Fitting a nanobody to a NUDIX hydrolase

This site on a NUDIX hydrolase from Burkholderiaceae asks a binder to cover greasy helical side chains while accommodating the acidic and basic groups beside them. Burying the first kind is usually favorable, but burying a charge without a partner is costly.

Target sequence: MKERATVLCQRGDRILLVARPRARWVLPGGKPRRGETLRDAARRELTEETGIVCRAVRPLFQFAGGNKQHHVFVADIEASAIARPAQEIARCAWFDRQAIASIDCSRPTPFIVRRALKVLDDERYVMAYMEAMLLQAAA

Starting nanobody (VHH): QVQLVESGGGLVQPRGSLRLSCAASGFTGKILMMSWYRQAPGKEREMVSTIMSGSGRINYSDSVKGRFTISRDNAKNTVYLHMNSLKPEDTAVYYCNAYTRSGNPWGQGTQVTVSS

Predicted complex (target, then binder):
């Protein structure tokens, strides 16, 4: 099974997808080069495909789909980041999370996006809960 | 009925090691994060380490970073705290804590004593 670094970028409620000419939408990403970690591949592929230089990436989970093992990362990007197609990518676009199910995506892409968003929503909830508890204790 | 049960505490010499366990049971909803806290006599309870259930994201307090390791058993609702290079300052009751959308229950604690 081929290894793939797969990158989720959010800007508000929108998710970055890319597409090669005449191809379905996918998350940014690609296979690691020889000797490259999957984390480094995630950063490199994001920049090569979209021009975005993220502050960091961190792993979320692995997902088996389409004869690939997806190593899914979330990218920490500037709110003002601009995606421009580069290398073999013809299109970049930001899609509302609600629209992902109706977009012509590769088969695993909607499932990876849904799981990633659930993981991130749960993390935000816990962090907000912890912050509220610390403020309450400080009063 | 939600339960968090800590185990593995005890008396240990300085620079020794211990492994704490926390078994979770009775949860009907998803546990979003599990954590370890500690409280030494006369001090406020403080966070030691956290682990997110979804991503596995881990945080440590500065006082234990590099010495303690949190981990989770994927087959069980159990988290561990591997404590290495123990110091007398680590003496405390260690509490397991879970975060869910319906509550934030605590265990009853396990005593760790590092002799001076």
């Amino acid at each position: 099974m081929k290894e793939r670094a797969t990158v989720l970028c959010q800007r508000g409620d929108r998710i970055l997808l890319v597409a090669r000419p005449r191809a379905r939408w996918v998350l940014p990403g690609g296979k690691p080069r020889r000797g490259e970690t999957l984390r480094d591949a995630a950063r490199r592929e994001l920049t090569e495909e979209t021009g975005i230089v993220c502050r960091a990436v961190r792993p979320l989970f692995q997902f088996a789909g389409g004869n690939k093992q997806h190593h899914v990362f979330v990218a920490d990007i500037e709110a003002s980041a601009i995606a421009r197609p580069a290398q073999e990518i013809a299109r970049c676009a930001w899609f509302d999370r609600q629209a992902i199910a109706s977009i012509d995506c590769s088969r695993p892409t909607p499932f990876i996006v849904r799981r990633a968003l659930k993981v991130l929503d749960d993390e935000r909830y816990v962090m907000a809960y912890m912050e509220a508890m610390l403020l309450q204790a400080a009063a | 009925q939600v339960q968090l049960v800590e185990s593995g505490g005890g008396l240990v010499q300085p620079r020794g090691s211990l492994r704490l366990s926390c078994a979770a049971s009775g949860f009907t909803g998803k546990i979003l994060m599990m954590s370890w806290y500690r409280q030494a006599p006369g001090k406020e309870r403080e966070m030691v380490s956290t682990i997110m259930s979804g991503s596995g994201r881990i945080n440590y307090s500065d006082s234990v970073k590099g010495r303690f390791t949190i981990s989770r058993d994927n087959a069980k609702n159990t988290v561990y705290l591997h404590m290495n290079s123990l110091k007398p300052e680590d003496t405390a009751v260690y509490y397991c804590n879970a975060y869910t959308r319906s509550g934030n229950p605590w265990g009853q604690g396990t005593q760790v004593t590092v002799s001076s």

All structures and outcomes here come from comparing computed models, with nothing measured. Numbering is sequential along each chain, without an antibody scheme.

At the start, the binder's Leu32, Met33, Met52, Tyr99 and Asn104 cover a target helix bearing Tyr125, Val126, Met127, Tyr129 and Met130. Binder Lys30 and Arg101 form salt bridges with target Asp122, and binder Ser55 hydrogen-bonds to target Glu123. Each variant is built on and compared with the baseline, the best design so far.

1. M33W in CDR1 and R101D in CDR3 send computed binding sharply down. In the baseline, Met33 rests on the target's Val126 and Met130, while Arg101 engages its Asp122 and Tyr125. The variant cannot be placed reliably. Tryptophan may be too bulky, or aspartate may be repelled by Asp122.

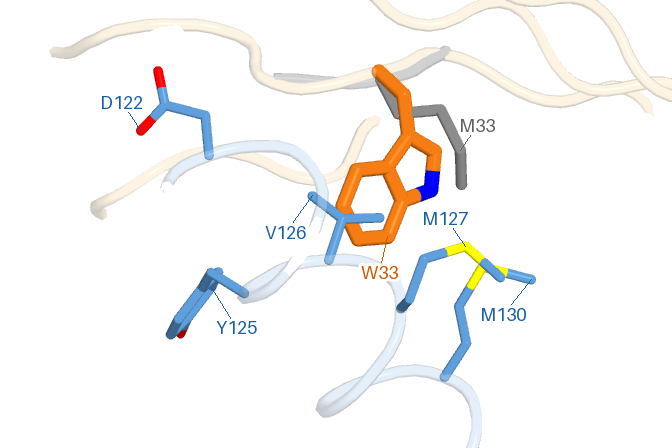
M33W, overlaid on the earlier pose near target Val126 and Met130, with the old side chain gray, the new one orange and target residues blue. Throughout, dashed lines are the polar contacts of just the one model drawn; some don't hold up in repeat predictions, and the text doesn't count them.

2. R57L in CDR2 and Y99I in CDR3 are together predicted to be advantageous. Leucine removes a positive charge from beside the target's Arg58, plausibly easing repulsion. Isoleucine keeps tyrosine's contacts with target Val126, Tyr129 and Met130, and binder Asn104 gains a hydrogen bond to Tyr129. Either swap could be responsible, and both enter the baseline.

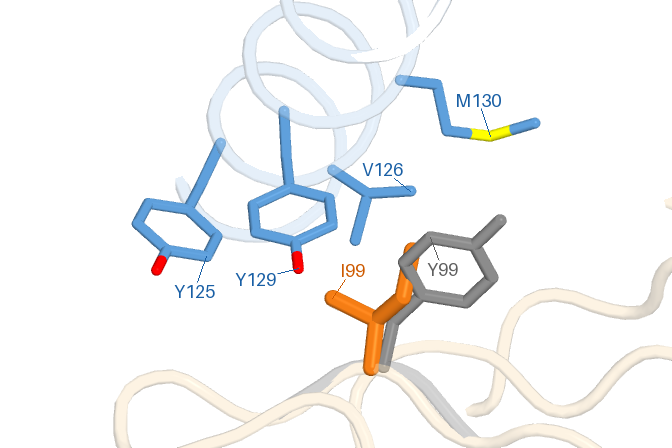
Y99I beside target Tyr125, Val126, Tyr129 and Met130.

3. With M52F in CDR2, the nanobody is predicted to bind more tightly. In the current baseline, methionine lies against the target's Glu123 and Val126; phenylalanine also reaches Met127. Its broad, rigid ring probably fits this part of the helix better. The swap is kept.

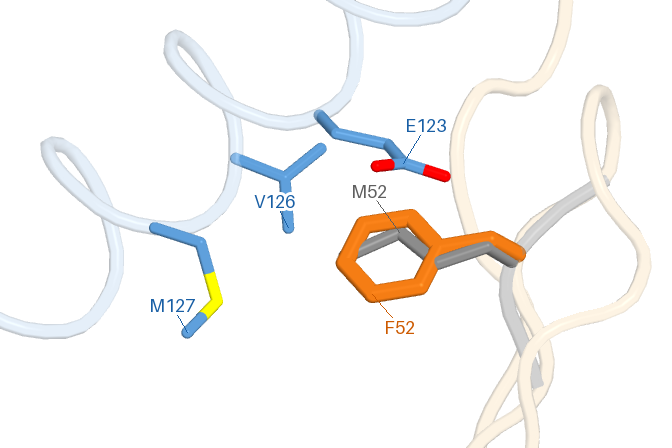
M52F beside target Glu123, Val126 and Met127.

4. I99V lowers computed binding. Valine, one carbon smaller, still meets the target's Val126 and Tyr129 but no longer reaches Met130. The extra nonpolar coverage appears useful, so Ile99 stays.

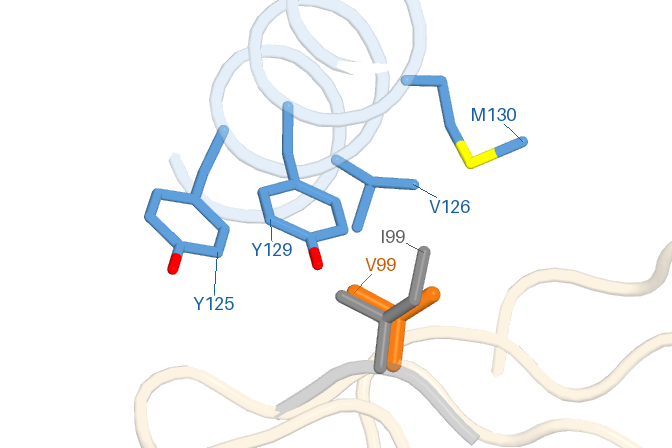
I99V near target Val126, Tyr129 and Met130.

5. Combining F52P and G54A in CDR2 is predicted to be severely damaging. Position 52 loses the target's Glu123, Val126 and Met127, and position 54 its faint contact with target Leu60 and Val119. Binder Ile99 and Thr100 pick up target Tyr125, while binder Asn104 loses its hydrogen bond. These distant changes suggest that the whole interface shifts.

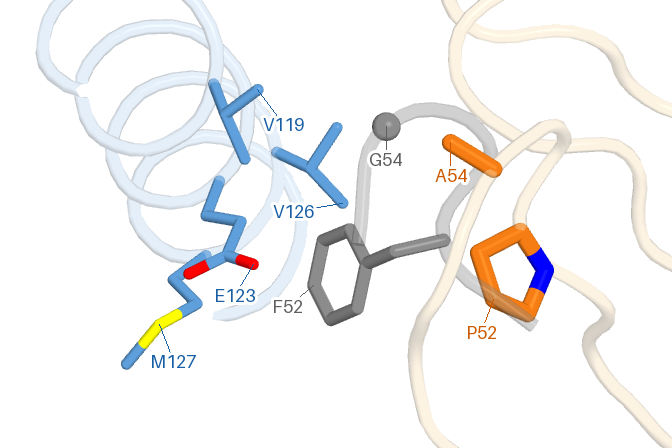
F52P and G54A with target Val119, Glu123, Val126 and Met127.

6. Computed binding falls steeply with L57P. Leucine leans on the target's Arg58, whereas proline finds no lasting partner, and binder Met33 also loses target Met130. Proline restricts the backbone and lacks an amide hydrogen, so it may distort CDR2.

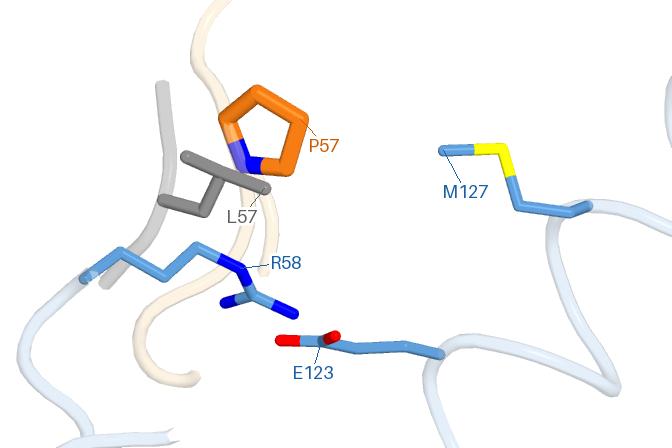
L57P near target Arg58, Glu123 and Met127.

7. The variant carrying F52Y and G54I is predicted to bind far more weakly. Ile54 settles against the target's Val119, but of phenylalanine's target partners, Tyr52 retains only Val126. Binder Ser55 loses both target Leu60 and its hydrogen bond to Glu123, and binder Lys30 nears the like-charged target Lys118. Added bulk at either position may displace the loop.

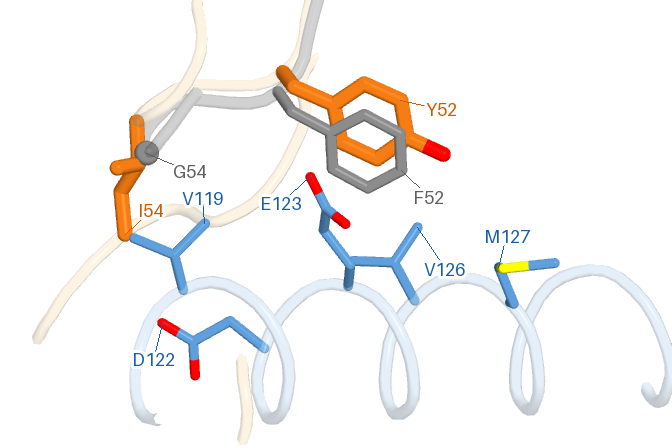
F52Y and G54I with target Val119, Glu123, Val126 and Met127.

8. S55R, also in CDR2, drives computed binding far down. Serine fits against the target's Leu60 while hydrogen-bonding to Glu123; with arginine, no dependable binding arrangement emerges. Although arginine could in principle pair with glutamate, it is probably too large here, and target Arg58 may repel it.

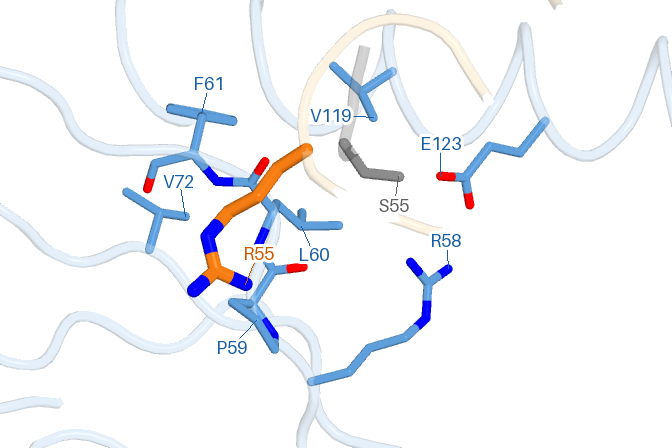
S55R, overlaid on the earlier pose near target Arg58, Leu60 and Glu123.

9. L32I in CDR1, paired with S55Y, is predicted to be highly damaging. Baseline Leu32 spans the target's Asp122, Tyr125 and Val126, but the variant's placement is too uncertain for new contacts to be read. Crowding at position 55 would fit the arginine result, though altered branching at 32 could also contribute.

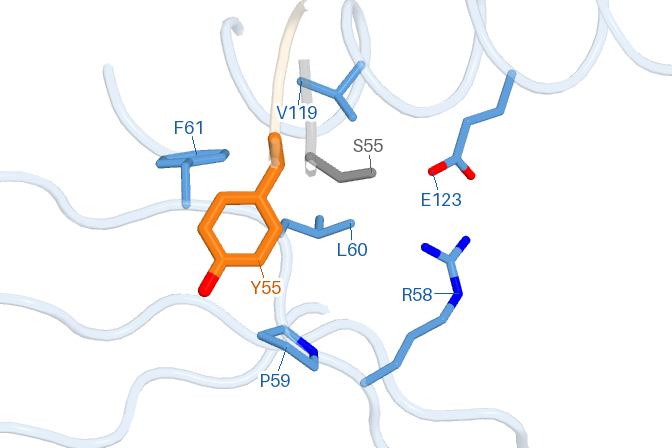
S55Y among target Arg58, Leu60, Val119 and Glu123.

10. With F52W and L57R, computed binding goes down. Tryptophan touches the same target residues as phenylalanine. Arg57 makes a salt bridge with the target's Glu123 but again sits beside its Arg58. Repulsion or the larger ring may outweigh the new ion pair.

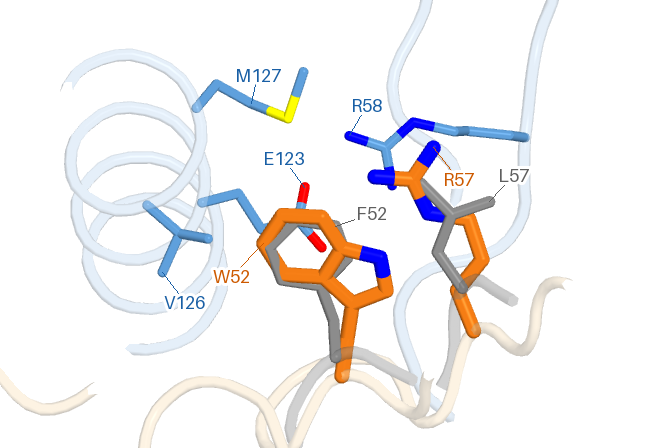
F52W and L57R with target Arg58, Glu123, Val126 and Met127.

11. S55A is predicted to make binding much weaker. Alanine still touches the target's Leu60 but cannot hydrogen-bond to Glu123, and binder Phe52 slips off target Met127. Because this swap removes only a hydroxyl, it suggests that small size is insufficient here and that the hydrogen bond matters.

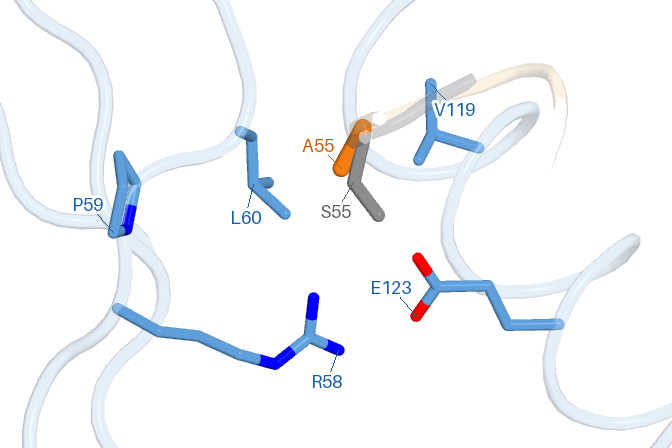
S55A near target Leu60, Val119 and Glu123.

12. M33L and F52M together reduce computed binding. Leu33 keeps the target's Val126 but loses Met130, while Met52 keeps the target's Glu123 and Val126 but loses Met127. Both swaps thin the coverage of the helix, a likely cost that cannot be divided between them.

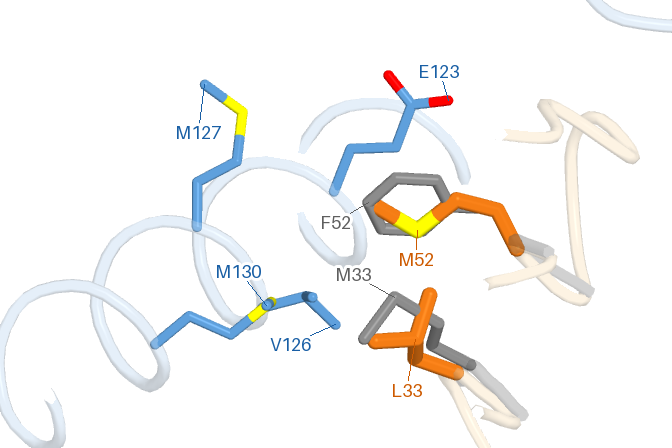
F52M and M33L with target Glu123, Val126, Met127 and Met130.

13. K30Y in CDR1 plus L57N is predicted to be damaging. Tyrosine gives up the salt bridge to the target's Asp122 without finding a stable replacement. Asparagine only grazes target Arg58 and Glu123, where leucine rested against Arg58. Either loss might explain the decline.

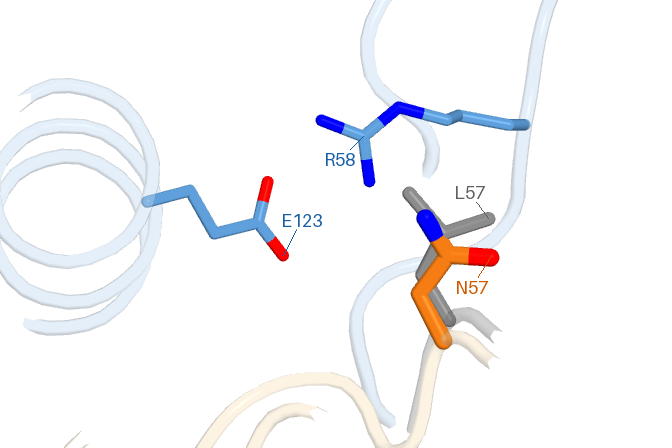
L57N beside target Arg58 and Glu123.

14. With S53T and L57W, both in CDR2, computed binding goes up. Position 53 has no persistent target contact before or after. Tryptophan, like leucine, lies against the target's Arg58, and binder Phe52 loses target Met127, so the contacts alone do not explain the gain. An indole ring may suit arginine's flat, charged end, or threonine may steady the loop. Both swaps join the baseline.

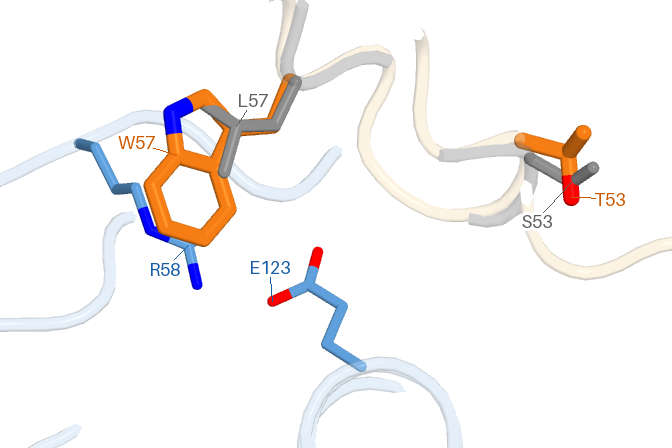
L57W and S53T with target Arg58 and Glu123.

15. F52I with W57D brings a large drop in computed binding. The baseline's rings cover the target's Glu123, Val126 and Arg58, and without them the nanobody has no trustworthy modelled position. Aspartate might attract Arg58, but lost ring surface or repulsion from Glu123 could dominate.

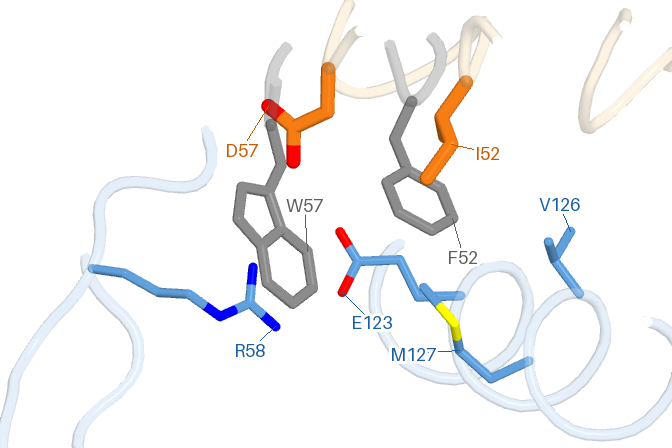
F52I and W57D with target Arg58, Glu123, Val126 and Met127.

16. K30N is predicted to be tolerated, leaving computed binding essentially unchanged. The salt bridge to the target's Asp122 disappears, and asparagine forms no consistent contact. That bridge seems dispensable, which hints that its loss alone does not explain variant 13. The baseline keeps Lys30.

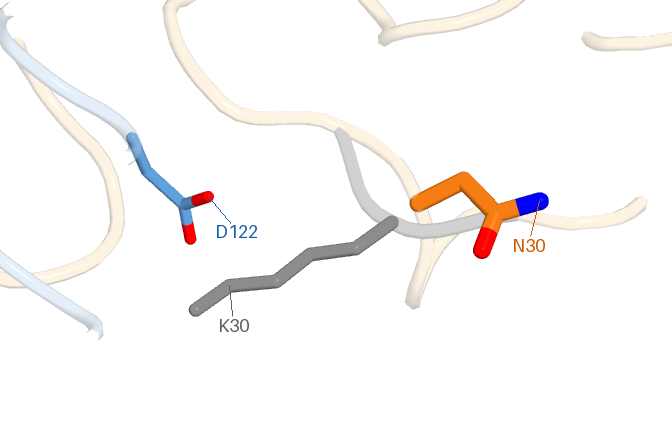
K30N beside target Asp122.

The best design is variant 14, which carries M52F, S53T, R57W and Y99I. It is predicted to bind far more tightly than the starting nanobody, with a confidently modelled interface.

Final sequence: QVQLVESGGGLVQPRGSLRLSCAASGFTGKILMMSWYRQAPGKEREMVSTIFTGSGWINYSDSVKGRFTISRDNAKNTVYLHMNSLKPEDTAVYYCNAITRSGNPWGQGTQVTVSS

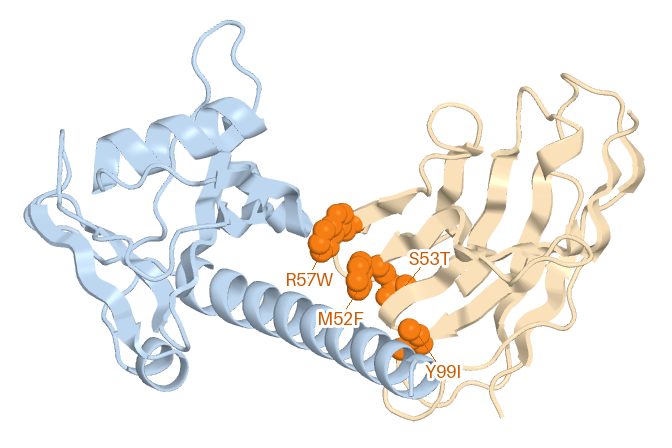
The whole final complex, with the target pale blue, the binder pale orange and side chains that differ from the start as orange spheres.

The predictions favor broad nonpolar coverage of the target helix around Val126, supplied by the binder's Leu32, Met33, Phe52 and Ile99. Single swaps support phenylalanine over methionine at 52 and isoleucine over valine at 99; positions 32 and 33 change only alongside others. Binder Arg101 and Asn104 add polar contacts to the helix, though their separate worth is untested, while the Lys30 salt bridge appears optional.

At the polar edge, the predictions favor serine at binder position 55, small enough to fit beside target Leu60 and able to hydrogen-bond to Glu123. Facing target Arg58, they favor a large uncharged side chain at 57, with tryptophan doing best in company with Thr53. They argue against enlarging Ser55 or removing its hydroxyl, and against proline at 57. Less directly, the paired swaps caution against charge at 57, aspartate at 101, and replacing Phe52 while adding bulk at Gly54.